# Fitting a nanobody to an acyl carrier protein

This site on an acyl carrier protein from Verrucomicrobiaceae poses a mixed chemical problem. Flexible methionines and other greasy side chains lie beside acidic residues and loop backbone, so a binder must cover hydrocarbon without stranding polar groups.

Target sequence: MAGFPRLRTDQPMPSASTPTPDRIRDLIDGQLIELSAGFGAEDDLFEAGLDSMAIMQLLLLIEENFGVEIPMGEVTRDNFHTTTAITRLVAEKQTA

Starting nanobody: DVQLVESGGGSVQAGGSLRLSCAASGKKLDGYLVGWFRQAPGKEREGVAAGFPSLDLAYYADSVKGRFTVSLDNAENTVYLQMNSLKPEDTALYYCAAATGRTPTFLSVKGYDYWGQGTQVTVSS

The predicted pose of the binder on its target:
Amino acid sequence: MAGFPRLRTDQPMPSASTPTPDRIRDLIDGQLIELSAGFGAEDDLFEAGLDSMAIMQLLLLIEENFGVEIPMGEVTRDNFHTTTAITRLVAEKQTA
Amino acid sequence: DVQLVESGGGSVQAGGSLRLSCAASGKKLDGYLVGWFRQAPGKEREGVAAGFPSLDLAYYADSVKGRFTVSLDNAENTVYLQMNSLKPEDTALYYCAAATGRTPTFLSVKGYDYWGQGTQVTVSS
């Protein structure tokens, strides 16, 4: 039996463009606001100090790192309150 | 498209307060970045405050920070600029503006697509 992972001739622009809560956290932490060492994917970013300036800067970083532009009407607390929520929103825009 | 109408301007003595309104029709403001701008005679239009109405968060020019506050009444589709501790230097024609895309900065005129006609604020010493 020689069957194993198939050789992939190409991958689309690979894991560098895939959003995860850890990658979103890394864009925010230290650059935009300071997050605690144990800040988790479901912890509230607004309680951690996410403000309007940080959000505008984050939108630019999302475009640079994930290739999507978030519509202004989707800049809501529900979409931005956790790194999990932001990750979901970014992934949704990549497939739209 | 969205149509914007400012109101609430007037004359006031230094140290006084005014509240400007920006009533929108056609579209809901919570889908836009909304900014307040002003233009004094002989000067370029400058950004005063801007923010995301759906977050109730705003960014302010240094010259007005701590004195001016932006808020949204989503039911009335109206954004307010509460101006406190007014100074003669605040005398200007005040504009409300809205953007669907991002601007280079919150307070850059170039990023805003929709504008009102303006409302005059005059602060006497």

All structures here are computed, as is every verdict on whether binding rises, falls or holds; nothing is measured. Numbering runs sequentially along each chain. Residues belong to the binder unless marked as the target's, and each variant is built on the incumbent, the best design so far.

## 1. F52L

Problem: F52, in CDR2, rests against target I55, M56, L59, M72 and V75. True or false: F52L costs some binding.

Solution: True, predicted binding falls. No reliable pose emerges; leucine may be too small to span this patch in the same orientation.

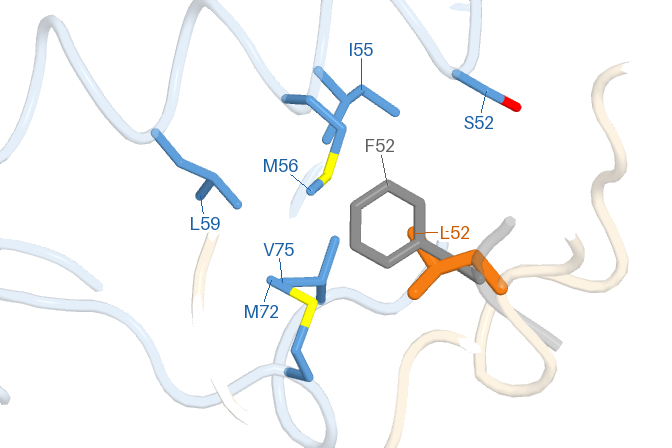
F52L near target I55, M56, L59, M72 and V75, with the old side chain gray, the new orange and target residues blue. Each close-up shows one of several predicted models, with close polar atoms joined by dashes; the text counts only contacts that most of the models share.

## 2. Y59F

Problem: Y59, in CDR2, leans on target M53. Could Y59F loosen the grip?

Solution: Yes, the modelled grip loosens, and the pose becomes uncertain. Only a hydroxyl is removed, and the contacts do not explain its value.

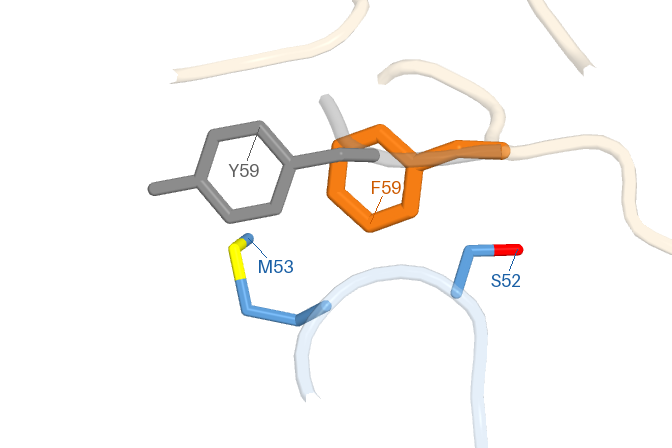
Y59F beside target S52 and M53.

## 3. L57Y and F106Y

Problem: L57, in CDR2, touches target F46 and D51; F106, in CDR3, covers target S52, M53 and M56. Does the L57Y/F106Y variant bind less or more avidly?

Solution: Less avidly, by prediction, with no dependable pose. Extra bulk or a buried hydroxyl could be responsible, at either position.

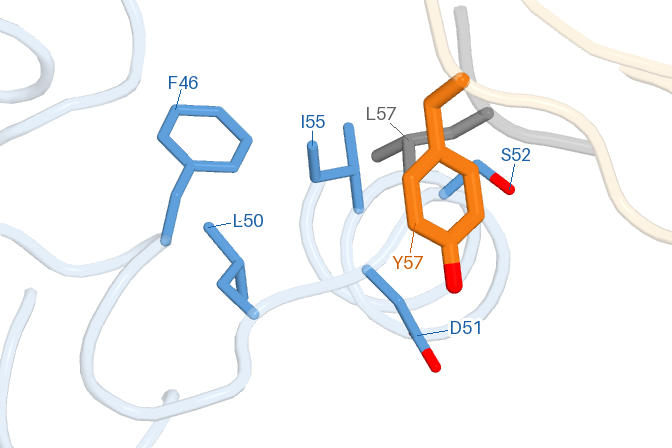
L57Y near target F46, L50, D51, S52 and I55.

## 4. S54N and R102G

Problem: S54, in CDR2, grazes target V75 and T76. R102, in CDR3, lies against target L60 and forms a salt bridge with target E63. Would S54N with R102G hurt binding?

Solution: No, the pair is computed to be essentially neutral. G102 only brushes target M72, and L57 leaves target D51. N54 meets target T76 and hydrogen-bonds to the target's G73 backbone, perhaps offsetting the lost bridge. The incumbent stays.

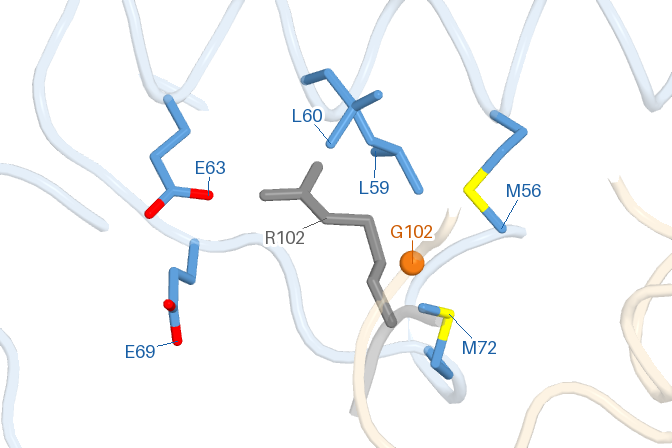
R102G near target L60, E63 and M72.

## 5. F52T

Problem: F52 covers the hydrophobic patch between target I55 and V75. Does F52T undermine the incumbent?

Solution: No, predicted binding keeps pace, though the incumbent stays. The pose shifts: T52 retains only target V75, and L55 leaves target F46, V75 and T76. P53 reaches target M72 and G73, and D56 reaches target T76, so repositioning may compensate for the missing ring.

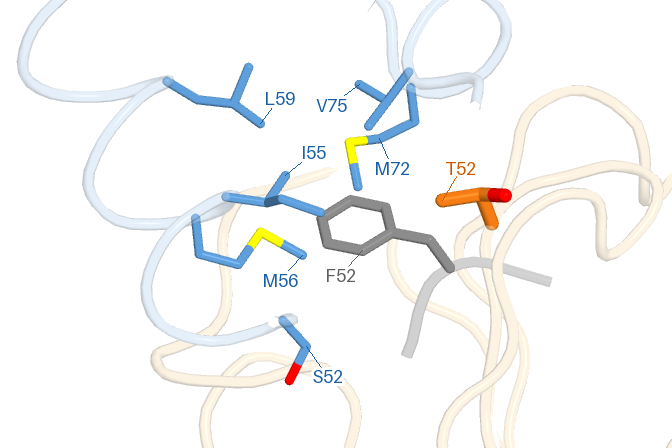
F52T near target I55, M56, L59, M72 and V75.

## 6. G31S, T103P and F106M

Problem: G31, in CDR1, skims target M72 and G73. In CDR3, T103 grazes target M56, while F106 covers target S52, M53 and M56. True or false: G31S, T103P and F106M together cost binding.

Solution: False; predicted binding rises sharply, and all three carry forward. P103 settles against target M56, and M106 against target S52 and M56. The backbones of S31 and T100 hydrogen-bond to those of target G73 and M72, respectively. S54 gains target T76, while F52 loses target L59. Stiffer loops and an adaptable methionine may improve the fit, but the credit cannot be divided here.

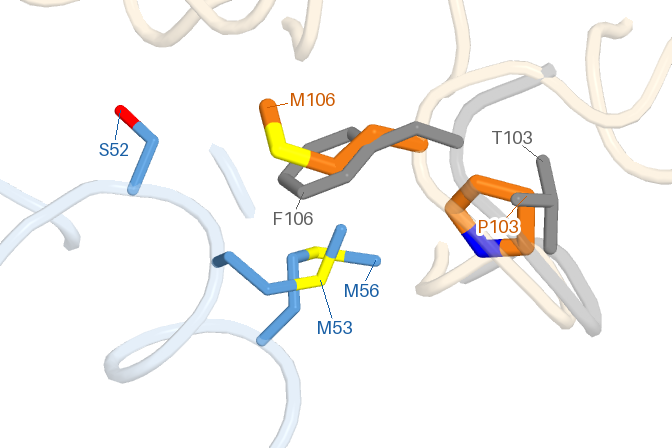
F106M and T103P beside target S52, M53 and M56.

## 7. L33A

Problem: L33, in CDR1, touches target M56 and M72. Could L33A weaken the hold?

Solution: Yes, the predicted hold weakens. Alanine keeps target M72 but loses target M56, probably because one methyl cannot reach both.

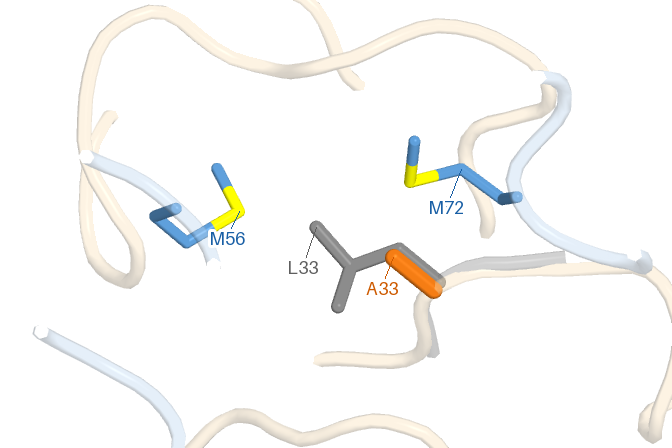
L33A beside target M56 and M72.

## 8. Y32R and R102G

Problem: Y32, in CDR1, brushes target M72 and G73. R102 runs along target M56, L59 and L60 and pairs with target E63. Is the Y32R/R102G variant less or more avid than the incumbent?

Solution: Far less avid, by prediction, with no trustworthy pose. R102G was tolerated alongside S54N, so the cause could be R32, the absence of compensation from N54, or greater reliance on R102 in this incumbent.

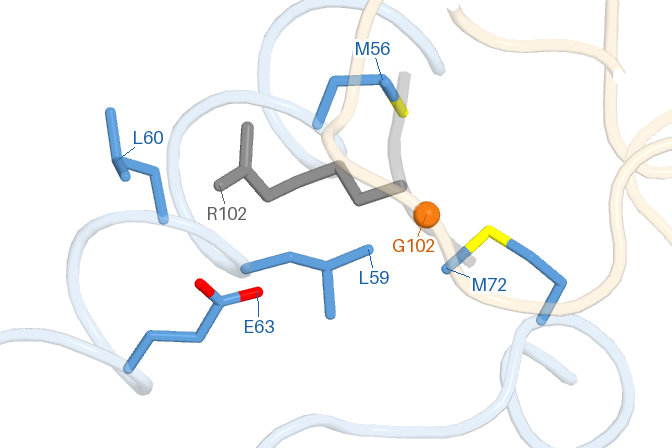
R102G laid onto the earlier design's pose, near target M56, L59, L60 and E63.

## 9. P103A

Problem: P103 sits against target M56. Does P103A hurt binding?

Solution: Yes, predicted binding suffers. Alanine scarcely reaches that methionine, the backbone hydrogen bonds from S31 and T100 disappear, and S54 leaves target T76. These distant losses suggest that proline's ring sets the loop's shape as well as supplying contact.

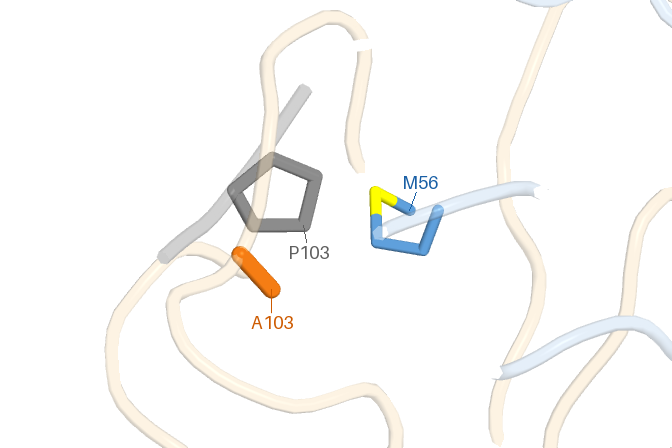
P103A beside target M56.

## 10. F52I

Problem: F52 now meets target S52, I55, M56, M72 and V75. Does F52I undermine that arrangement?

Solution: Yes, predicted binding drops steeply. Isoleucine touches the same residues, and S54 trades packing on target T76 for a hydrogen bond to the target's V75 backbone. However, S31 loses its bond to target G73, and L33 leaves target M72. A branched substitute for the flat ring may seat the neighboring loop poorly.

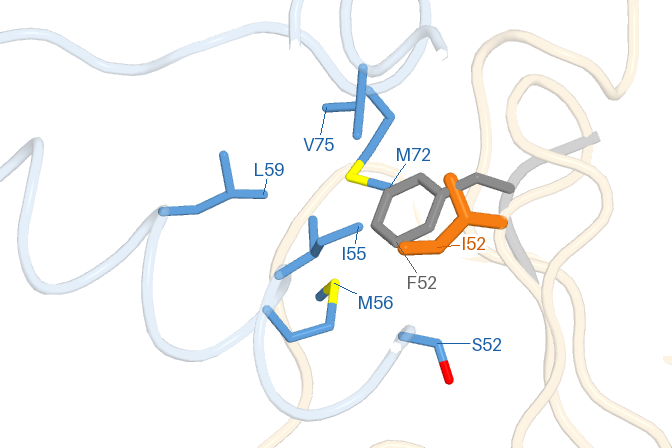
F52I near target S52, I55, M56, M72 and V75.

## 11. S54I

Problem: S54 nestles against target T76. True or false: S54I sacrifices some binding.

Solution: True, binding is predicted to fall. Although larger, isoleucine only grazes target V75 and T76. This loop edge may prefer a polar residue, consistent with the tolerated variant containing N54.

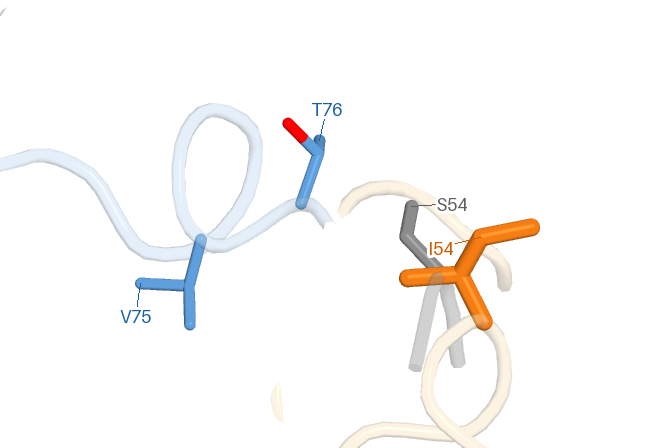
S54I beside target V75 and T76.

## 12. S31F and Y32F

Problem: S31 bonds backbone to backbone with target G73, and Y32 skims target M72 and G73. Could S31F with Y32F loosen the grip?

Solution: No, the modelled grip is about the same, and the incumbent stays. Both sets of contacts persist, plausibly because neither depends much on the altered atoms.

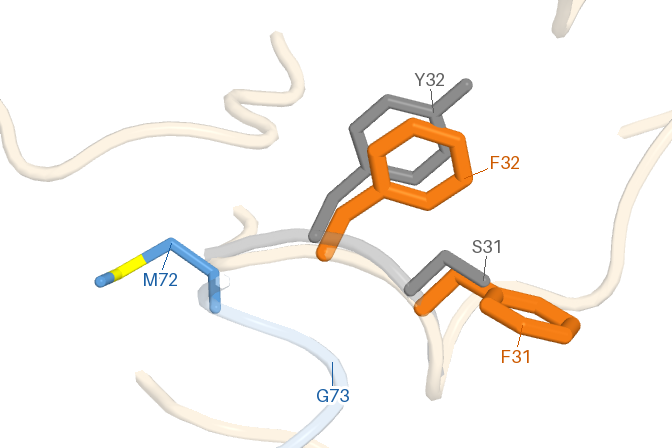
S31F and Y32F beside target M72 and G73.

## 13. G101R

Problem: G101, in CDR3, makes only glancing contact with target M72. Does G101R bind less or more avidly?

Solution: More avidly, the prediction says, and it becomes the incumbent. Arginine lies against target E69 and forms a salt bridge with it. The long cationic side chain likely helps by reaching an acid that glycine cannot.

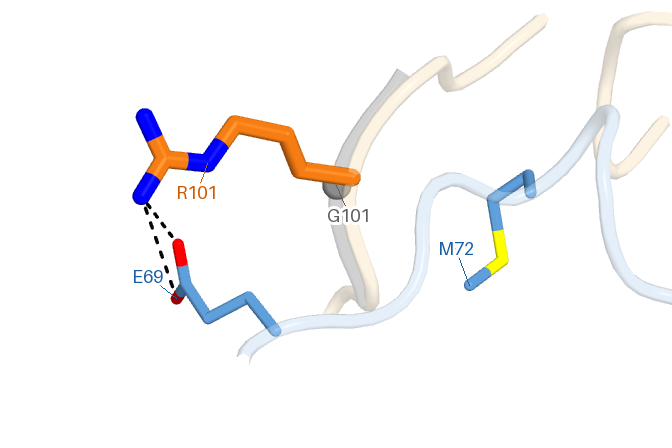
G101R near target E69 and M72.

## 14. S31G and L33F

Problem: S31 holds the target's G73 backbone, and L33 touches target M72. Would S31G with L33F harm binding?

Solution: Yes, computed binding declines. G31 keeps the hydrogen bond and F33 touches target M56 as well as M72, so the contacts do not explain the loss. Glycine's flexibility or phenylalanine's bulk may be responsible.

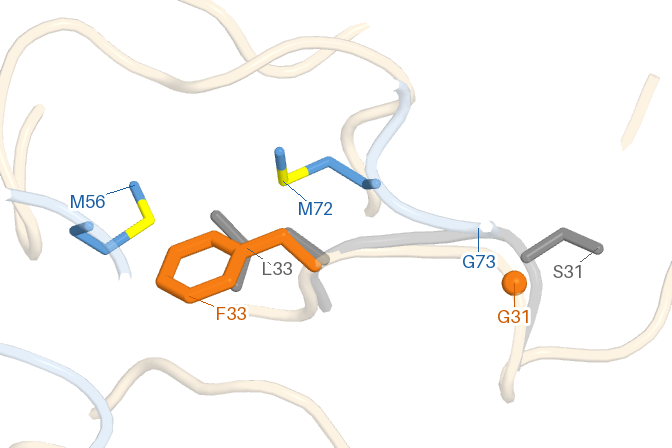
L33F and S31G near target M56, M72 and G73.

## 15. Y32F and S108G

Problem: Y32 lightly touches target M72 and G73; S108, in CDR3, has no stable contact. Do Y32F and S108G undermine the incumbent?

Solution: No, they improve predicted binding, and both carry forward. The contacts are unchanged and offer no explanation. Y32F was part of a neutral pair earlier, but neither mutation is tested alone.

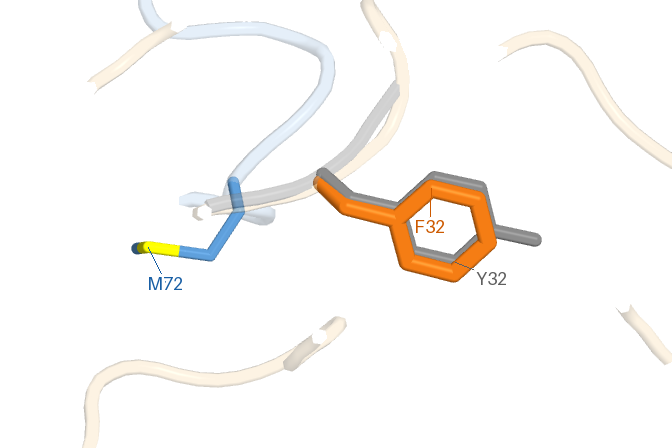
Y32F beside target M72.

## 16. F52Y

Problem: F52 still contacts target S52, I55, M56, M72 and V75. True or false: F52Y costs binding.

Solution: False; predicted binding is retained, and the incumbent stays. Tyrosine loses target M72 but hydrogen-bonds to the backbone of target S52 and M56. A58 gains a hydrogen bond to target S52, while L55 loses one to target R77. With the ring preserved, these exchanges seem to balance.

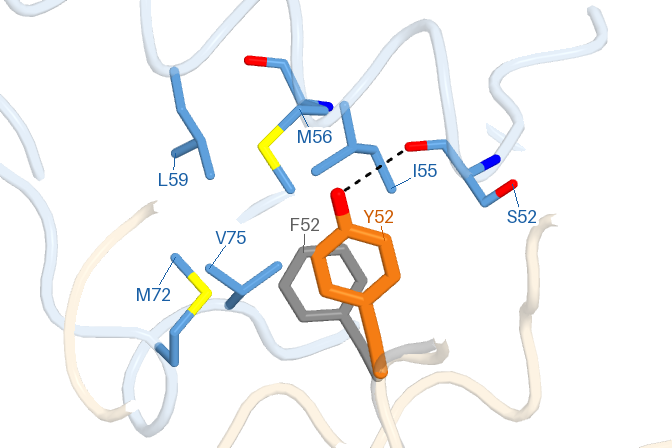
F52Y near target S52, I55, M56, M72 and V75.

## What this target wants

The best design is variant 15, carrying G31S, Y32F, G101R, T103P, F106M and S108G. Its modelled interface is confident, and it is predicted to bind far better than the starting nanobody.

Final sequence: DVQLVESGGGSVQAGGSLRLSCAASGKKLDSFLVGWFRQAPGKEREGVAAGFPSLDLAYYADSVKGRFTVSLDNAENTVYLQMNSLKPEDTALYYCAAATRRPPTMLGVKGYDYWGQGTQVTVSS

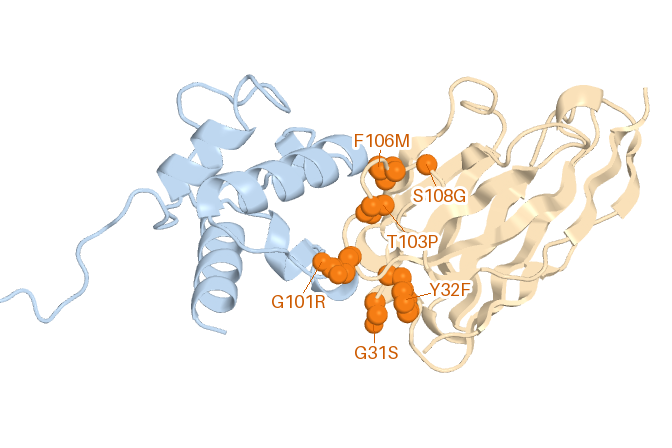
The final complex, with the target pale blue, the binder pale orange and side chains that differ from the start as orange spheres.

The predictions favor a hydrophobic center built around target M56 and M72. Position 52 suits phenylalanine or tyrosine, 33 a medium-sized leucine, and 103 a proline. M106 and Y59 cover target M53, while L55 and L57 cover target F46.

Around that center, they favor arginine at 101 facing target E69, although the final model shows packing there without the salt bridge. R102 pairs with target E63, but its individual value is untested. Backbone hydrogen bonds from positions 31 and 100 hold target G73 and M72, and a small polar residue at 54 suits the target's V75–T76 loop.

The changes to avoid, by these predictions, are leucine or isoleucine at 52, alanine at 33 or 103, isoleucine at 54 and phenylalanine at 59. Threonine at 52 holds level only in a shifted pose. L57Y/F106Y, Y32R/R102G and S31G/L33F are disfavored as pairs, with the responsible mutation unresolved in each.